Tuning a minibinder against a haloarchaeal ArsR family regulator

The surface covered by the binder was a largely helical face of an ArsR family transcriptional regulator from Halobacteriales, where charged side chains lay among aromatic and aliphatic ones. The starting minibinder, 85 residues long, rested its first two helices against this face.

Target sequence: MADSEPGTEAWRKHASAFDRVQAVSQSLSTPRSASWIAAEASVSERTAREHLNRLVKMTVLLEFNNKGTKAYAADPIYQRFQVVRELLDEHDSDGLLDLKENLYAQIEAWQKEYEVNSPEGLREHATRIDNTERTTEIRRTAAEWDITEYRLDVVEDVIDNYVTYM

Starting binder sequence: MTKKERAKLIIYLFKKFNDLNRKYSRLKDELPEGDEELERKMKKIEEKLDKAIEFANSGDHSSITDEELKEYKKVAEEIEELINQ

Folding the sequences together gives this model.
Amino acid sequence: MADSEPGTEAWRKHASAFDRVQAVSQSLSTPRSASWIAAEASVSERTAREHLNRLVKMTVLLEFNNKGTKAYAADPIYQRFQVVRELLDEHDSDGLLDLKENLYAQIEAWQKEYEVNSPEGLREHATRIDNTERTTEIRRTAAEWDITEYRLDVVEDVIDNYVTYM
Amino acid sequence: MTKKERAKLIIYLFKKFNDLNRKYSRLKDELPEGDEELERKMKKIEEKLDKAIEFANSGDHSSITDEELKEYKKVAEEIEELINQ
């Protein structure tokens, strides 16, 4: 993770302090402190704290207290509504049904290919393979399967509860 | 209000308050120092956004009455009007 990648200077020049704080904090795989986020977003710690507090109020982030030190990470409920919004913007009702069928078919294909029922089963399968390149591919597939199951769950929710908005 | 109308309003308000919070935060980033009138307006917007926190923090929305949802819609409209002044 480099501070000087191509496009970093443009991002800092053209994105507001709020937008930079939101982008950094939403990309986190583990909770991080306000000072860490401030450094990454190229803002003062005071500015980061103001925007992080707002993002928590917006339900974009969750706030954690680790032995008196606050940390922040993406809120899964907010992420779910983002997926719902994208689905409603990108698809009509027939498109959602097609997407559902495609996601289900992909899951069935993985189940048949690896003779497992779940991404966890696939990861267990990978522990028995003595080939680093192969296990890396299988673990990547398991992660893709997790995302696919999550996306399918959201698509089903939209079809059941929100299609009439279309 | 029907179940369908209620779901539509909930999605609308969730998106709307998040959009309004973003507009507020971007405006605050651009706020000139010493403009007391603009600072007062921004504080008023913040106070209205904070009153809507209960909606934003509701996990299942089942405890929010139809009357309360309509009140949140009015609050969102008031915030947007203030931002656009």

All structures and binding effects described here came from computation, not from experiment. Each design added substitutions to the baseline, the best binder so far, and was compared with it.

Design 1 combined p.Lys15Asp + p.Asn18Leu + p.Asp29Trp in the binder's first helix. Lys15 had rested on target Arg85 and Asn18 on target Met58, while Asp29 had hydrogen-bonded to target His51 and the backbone of Ala17 and Phe18. Predicted affinity fell sharply, and no reliable binding arrangement emerged. Replacing a small hydrogen-bonding group with bulky tryptophan may have contributed, but the three effects could not be separated.

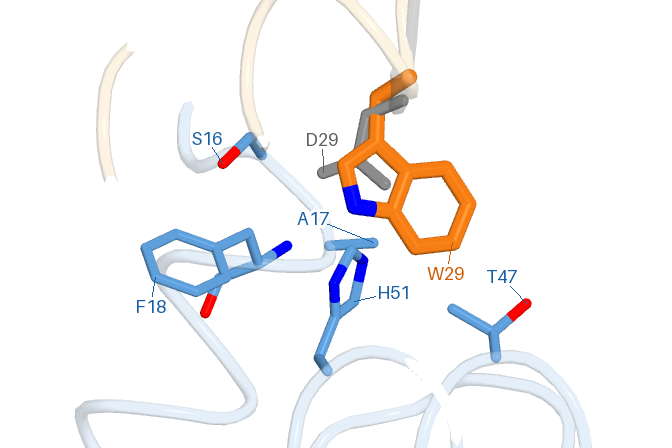
Substitution p.Asp29Trp near target Ala17, Phe18 and His51, with the old side chain gray, the new one orange and target residues blue. In every panel, a dashed line is a polar contact in that particular model; only those that persist from model to model count as bonds in the text.

Design 2 carried p.Leu9Ala + p.Arg26Asn + p.Ala56Gln. In the first helix, Leu9 had made no consistent target contact and Arg26 had formed a salt bridge with target Asp19; in the second, Ala56 had grazed target Lys57 and Thr59. Predicted affinity rose, and all three entered the baseline. Asn26 hydrogen-bonded to target Ser16, Gln56 brushed Met58 and Thr59, and Ala9 stayed off the interface. Binder Arg22 now packed against target Asp19, while binder Asp29 lost its contacts with Ala17 and Phe18 and approached the like-charged Glu50. No single substitution could be credited.

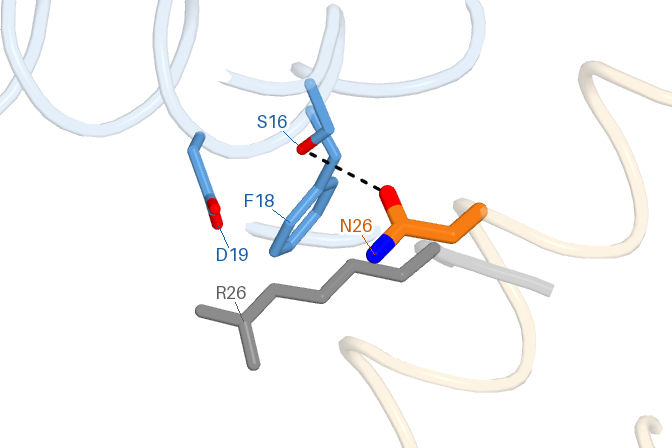
Substitution p.Arg26Asn beside target Ser16, Phe18 and Asp19.

Design 3 introduced p.Asp50Val in the second helix, where the aspartate had formed salt bridges with target Arg54 and Lys57. The result was a steep fall in predicted affinity, with no dependable placement of the binder. Valine cannot pair with either positive charge and is poorly suited to helices, and either drawback could have mattered.

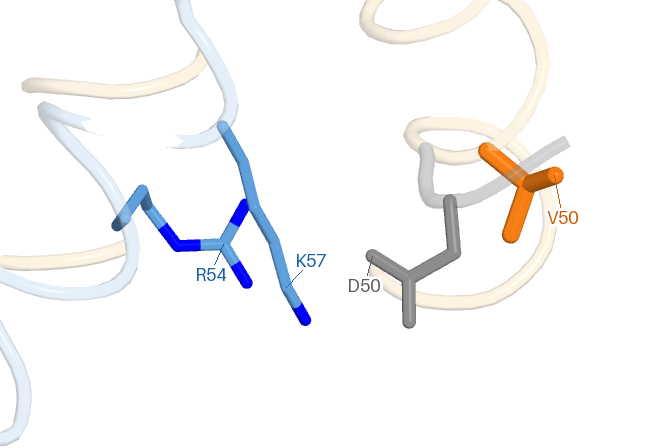
Substitution p.Asp50Val facing target Arg54 and Lys57.

Design 4 joined p.Asn21Glu + p.Arg22Tyr + p.Asp29Glu in the first helix. Asn21 had hydrogen-bonded to target Arg54 and touched Met58, Arg22 had lain against target Phe18 and paired with Asp19, and Asp29 had hydrogen-bonded to target His51. Predicted affinity fell far below the baseline, and the complex could not be modelled with confidence. Adding one negative charge and removing a positive one may have upset the local pairing, though the cause remained unassigned.

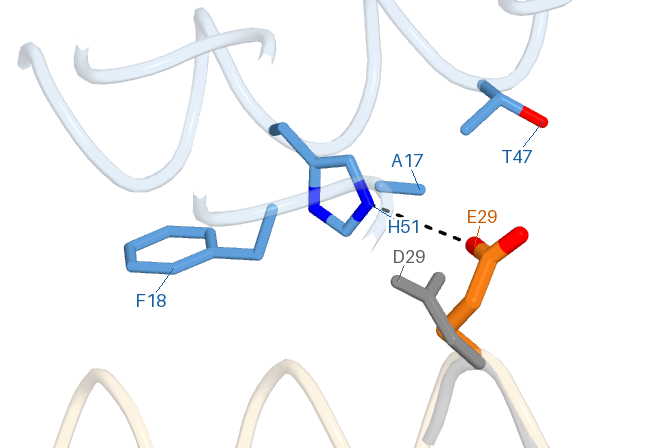
Substitution p.Asp29Glu near target Ala17, Phe18, Thr47 and His51.

Design 5 made p.Arg22Lys alone, at the residue that packed on target Phe18 and Asp19 and formed a salt bridge with the latter. Predicted affinity fell. Lysine kept the salt bridge and the Phe18 contact but no longer packed on Asp19. Charge alone seemed insufficient, perhaps because arginine's flat guanidinium group covers more surface.

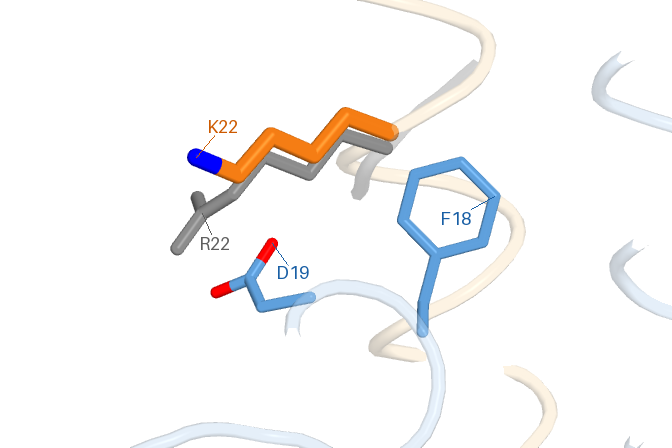
Substitution p.Arg22Lys beside target Phe18 and Asp19.

In design 6, p.Lys15Asp by itself replaced the lysine lying against target Arg85. This brought a fall in predicted affinity, even though Asp15 kept that contact and added a salt bridge to it. The contacts did not explain the loss. Possibly the short aspartate offered too little nonpolar surface, and an exposed salt bridge often barely repays the cost of shedding water.

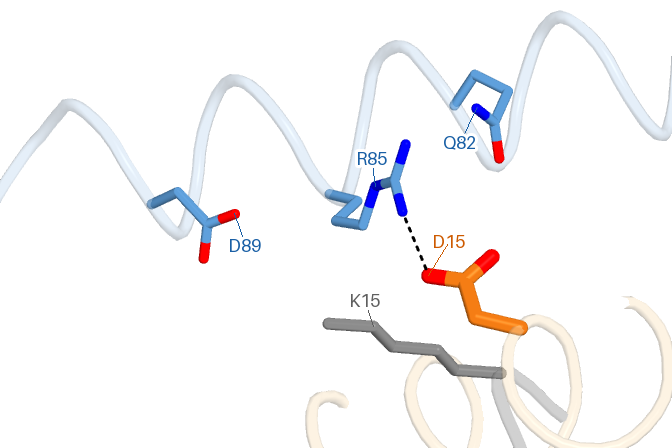
Substitution p.Lys15Asp near target Gln82, Arg85 and Asp89.

Design 7 used p.Ser25Gly to remove a small first-helix side chain that sat against target Phe18. Predicted affinity fell heavily, leaving no trustworthy model of the complex. Glycine offers no side chain for the ring to rest on and tends to loosen helices, which probably harmed a close fit.

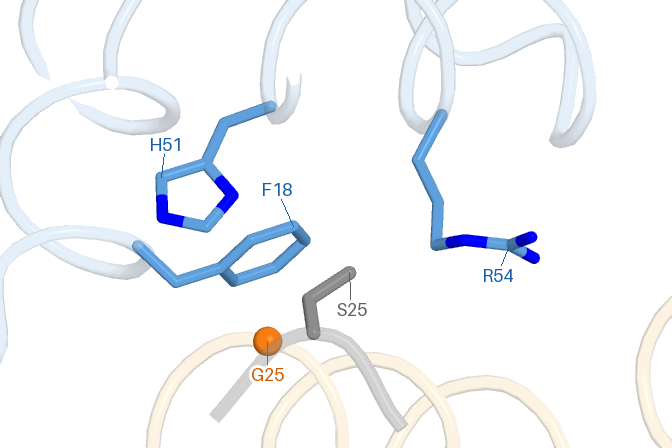
Substitution p.Ser25Gly near target Phe18, His51 and Arg54.

Design 8 carried p.Glu46Gln, at a second-helix residue that had formed a salt bridge with target Arg54. Here predicted affinity fell. Gln46 only skimmed target Arg54 and Lys57. Because glutamine is nearly the same shape as glutamate, the missing negative charge was the likely reason.

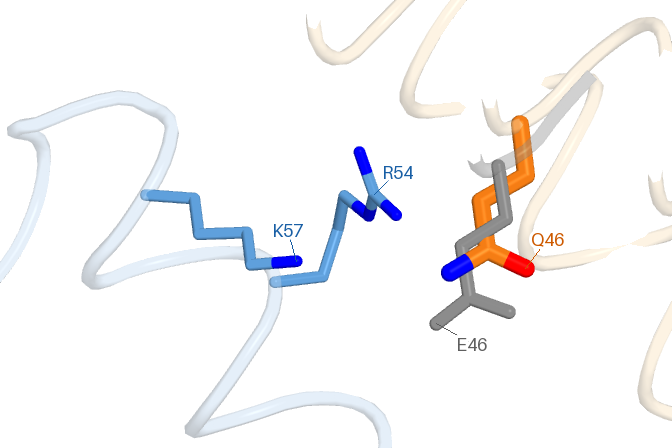
Substitution p.Glu46Gln facing target Arg54 and Lys57.

Design 9 applied p.Asn26Ser to the hydrogen-bonding partner of target Ser16. Predicted affinity fell relative to the baseline. Serine still bonded to Ser16, and binder Asp29 no longer sat close to target Glu50, so the contacts gave no evident reason for the decline.

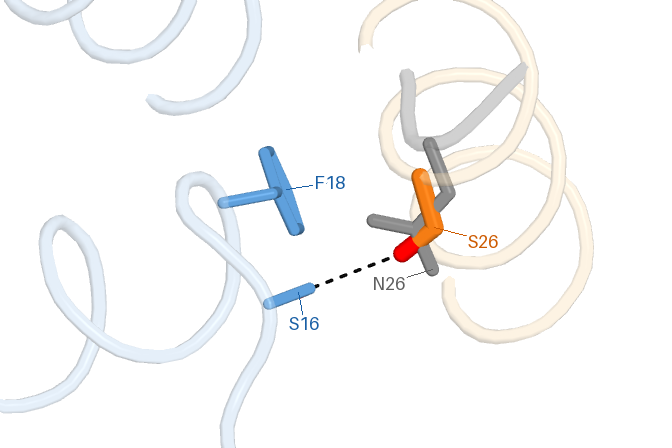
Substitution p.Asn26Ser beside target Ser16 and Phe18.

Design 10 combined p.Phe14Leu + p.Asn18Gln + p.Asn21Arg along the first helix. Phe14 had packed on target Tyr78 and Phe81, Asn18 had touched target Met58 and hydrogen-bonded to Tyr78, and Asn21 had engaged target Arg54 and Met58. A large fall in predicted affinity followed, and the binder's position became uncertain. Lost aromatic packing and a new positive charge beside Arg54 were both plausible causes, but neither was isolated.

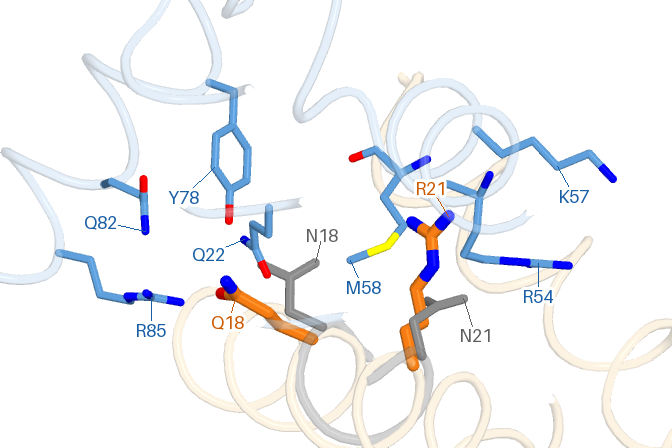
Substitutions p.Asn18Gln + p.Asn21Arg near target Arg54, Lys57, Met58 and Tyr78.

Design 11 returned to the serine against target Phe18 with p.Ser25Gln. Predicted affinity fell steeply, and no convincing complex formed in the model. Taken with the glycine result, this suggested a tight space that needed a side chain but had little room for a long one.

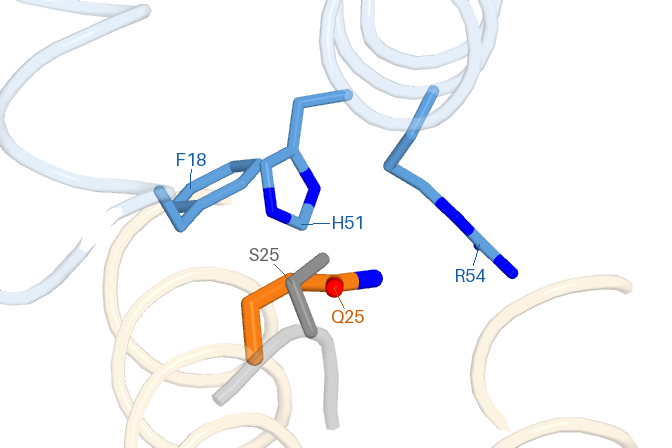
Substitution p.Ser25Gln near target Phe18, His51 and Arg54.

Design 12 placed p.Ala7Leu early in the first helix, where alanine made only glancing contact with target Tyr165. Predicted affinity rose, making this the baseline. Leu7 packed on target Leu88, although binder Phe14 lost its contact with Phe81. The longer side chain probably buried nonpolar surface that alanine could not reach.

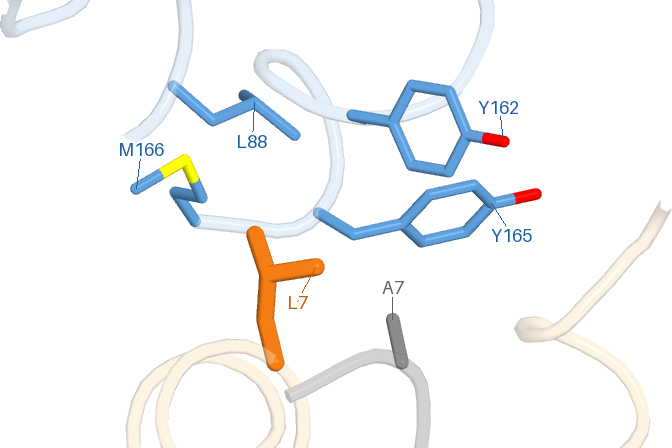
Substitution p.Ala7Leu near target Leu88, Tyr162, Tyr165 and Met166.

Design 13 made p.Asn21Leu, replacing the amide that hydrogen-bonded to target Arg54 and packed on Arg54 and Met58. The fall in predicted affinity was large, and no credible bound arrangement was found. Leucine is similar in size but cannot accept a hydrogen bond, so the polar link to Arg54 probably mattered.

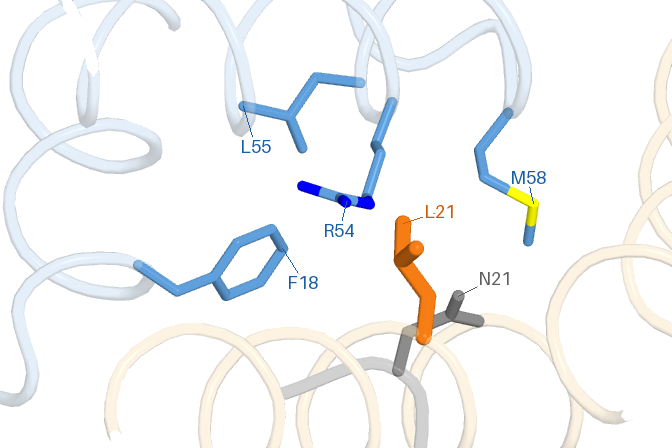
Substitution p.Asn21Leu among target Phe18, Arg54, Leu55 and Met58.

Design 14 carried p.Asp29Glu alone. The aspartate had packed on and hydrogen-bonded to target His51, close to Glu50. Predicted affinity fell sharply. Yet Glu29 kept the His51 contacts, touched target Ala17 and bonded to the backbone of Phe18. Elsewhere some packing was gained, while binder Phe14 left target Arg85 and binder Glu46 lost a salt bridge to target Lys57. These exchanges did not account for so large a loss, but the substitution could have contributed to the result of design 4.

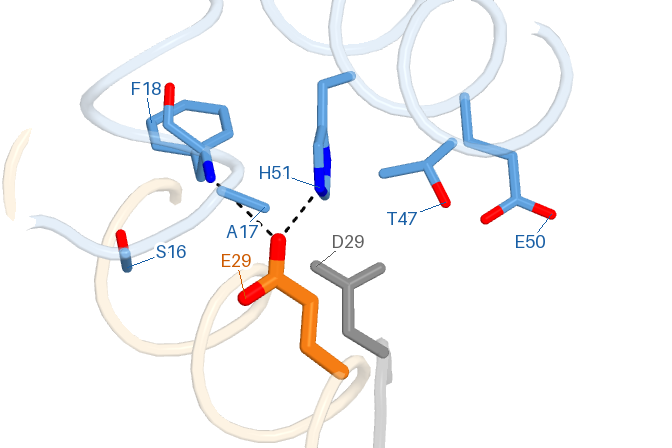
Substitution p.Asp29Glu near target Ala17, Phe18, Glu50 and His51.

In design 15, p.Asn18Met replaced a hydrogen-bonding partner of target Tyr78. Predicted affinity fell. Met18 packed on target Met58 and Tyr78, and new contacts appeared elsewhere, but the hydrogen bond disappeared, binder Phe14 left Tyr78, and binder Lys15 lost a salt bridge with target Asp89. The added packing apparently did not make up for what it disturbed.

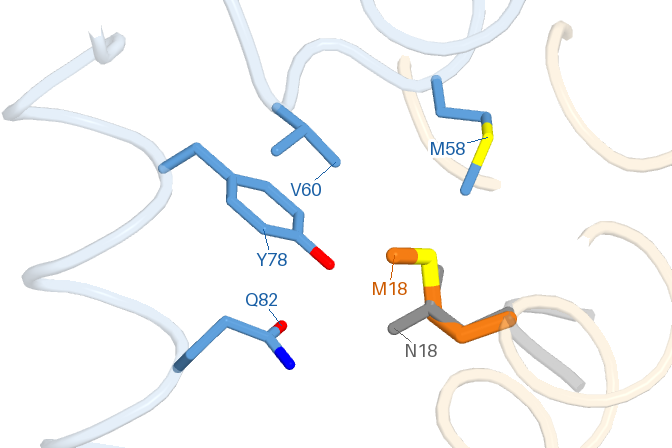
Substitution p.Asn18Met near target Met58, Val60, Tyr78 and Gln82.

Design 16 introduced p.Lys4Leu at the start of the first helix, where lysine had leaned on target Met166. Predicted affinity rose, and the substitution was kept. The binder shifted, with Leu4 packing on target Leu88, Ser93 and Val163 and making a backbone hydrogen bond with Tyr162. Binder Lys3 and Leu7 also reached Tyr162, and binder Lys8 reached Leu88. Better seating on this largely hydrophobic patch seemed to outweigh the loss of the salt bridges from binder Lys15 to target Asp89 and binder Glu46 to target Lys57.

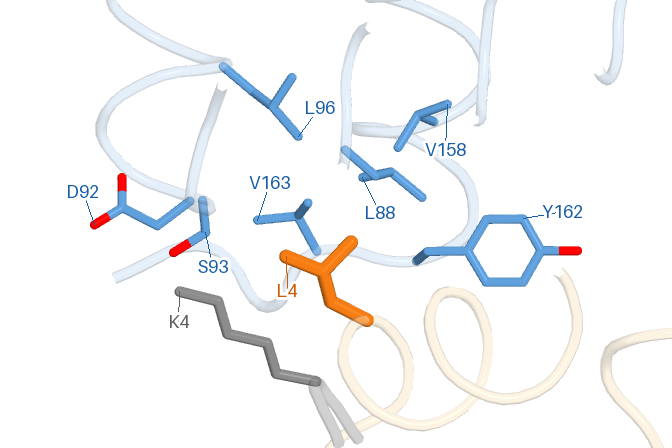
Substitution p.Lys4Leu near target Leu88, Ser93, Tyr162 and Val163.

Design 17 joined p.Ser25Gly + p.Glu46Tyr + p.Gln56Ile across both helices. Ser25 had sat on target Phe18, Glu46 had paired with target Arg54, and Gln56 had lightly touched target Met58. Predicted affinity fell a long way, with no reliable docking. The glycine had been very costly on its own and might have sufficed, while tyrosine removed a charge that design 8 had suggested was useful.

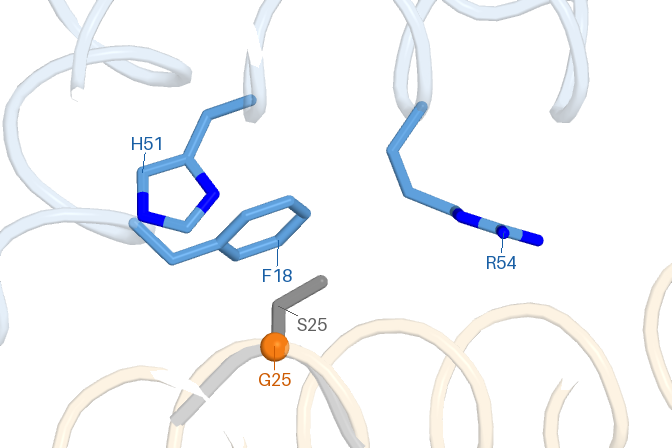
Substitution p.Ser25Gly beside target Phe18, His51 and Arg54.

Design 18 carried p.Lys15Phe, at the first-helix lysine resting on target Arg85. Predicted affinity rose, and this became the baseline. Phe15 packed on target Tyr78, Phe81, Gln82 and Arg85, and binder Leu7 gained target Val84 and Val158, although binder Leu4, Asn18 and Asn21 each gave up a packing contact. Set against the aspartate result, this suggested that the site rewarded broad nonpolar coverage more than charge pairing.

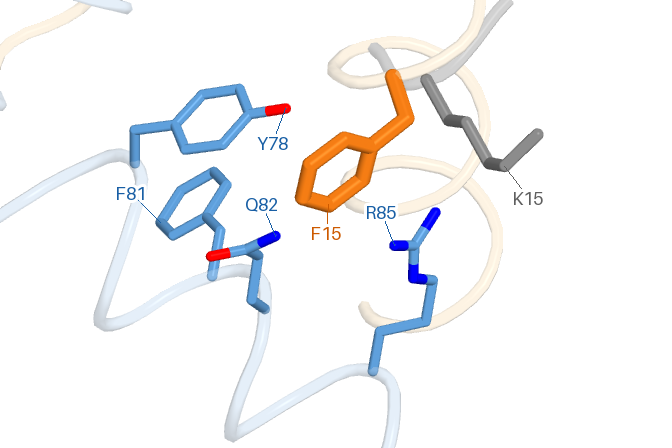
Substitution p.Lys15Phe among target Tyr78, Phe81, Gln82 and Arg85.

Design 18 was the best overall, carrying p.Lys4Leu + p.Ala7Leu + p.Leu9Ala + p.Lys15Phe + p.Arg26Asn + p.Ala56Gln. Its predicted affinity was far above that of the starting binder, and its interface was modelled with confidence.

Final binder sequence: MTKLERLKAIIYLFFKFNDLNRKYSNLKDELPEGDEELERKMKKIEEKLDKAIEFQNSGDHSSITDEELKEYKKVAEEIEELINQ

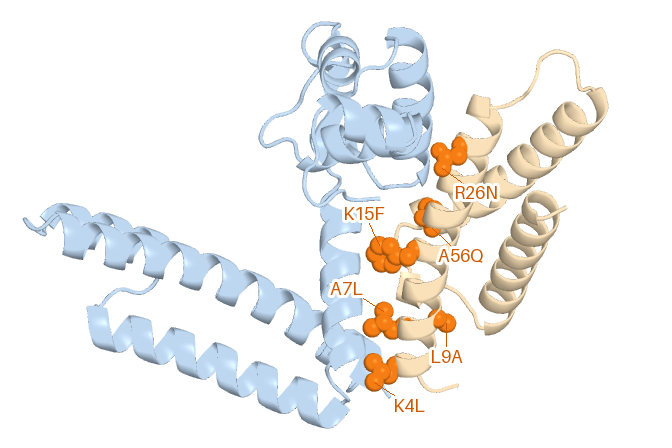
The final complex, with the target pale blue, the binder pale orange and the side chains that differ from the start as orange spheres.

The predictions favored a binder with a hydrophobic grip early in its first helix. Leu7, Ile11, Phe14 and Phe15 together covered target Tyr78, Phe81, Val84, Arg85, Leu88, Val158 and Tyr162. Leucine was also preferred at binder position 4, though it was not among the final model's main contacts.

Further along, the predictions favored precise, mostly polar side chains: binder Asn21 for target Arg54, Arg22 for Phe18 and Asp19, a small Ser25 against Phe18, Asn26 for Ser16 and Asp29 for His51. They also favored keeping binder Asn18 and the acidic Glu46 and Asp50, whose earlier polar contacts were likewise not prominent in the final model. The changes to avoid were aspartate at binder position 15, glycine or a long side chain at 25, hydrophobic replacements at 18, 21 and 50, and loss of the charge at 46. Even conservative exchanges at 22, 26 and 29 lowered predicted affinity.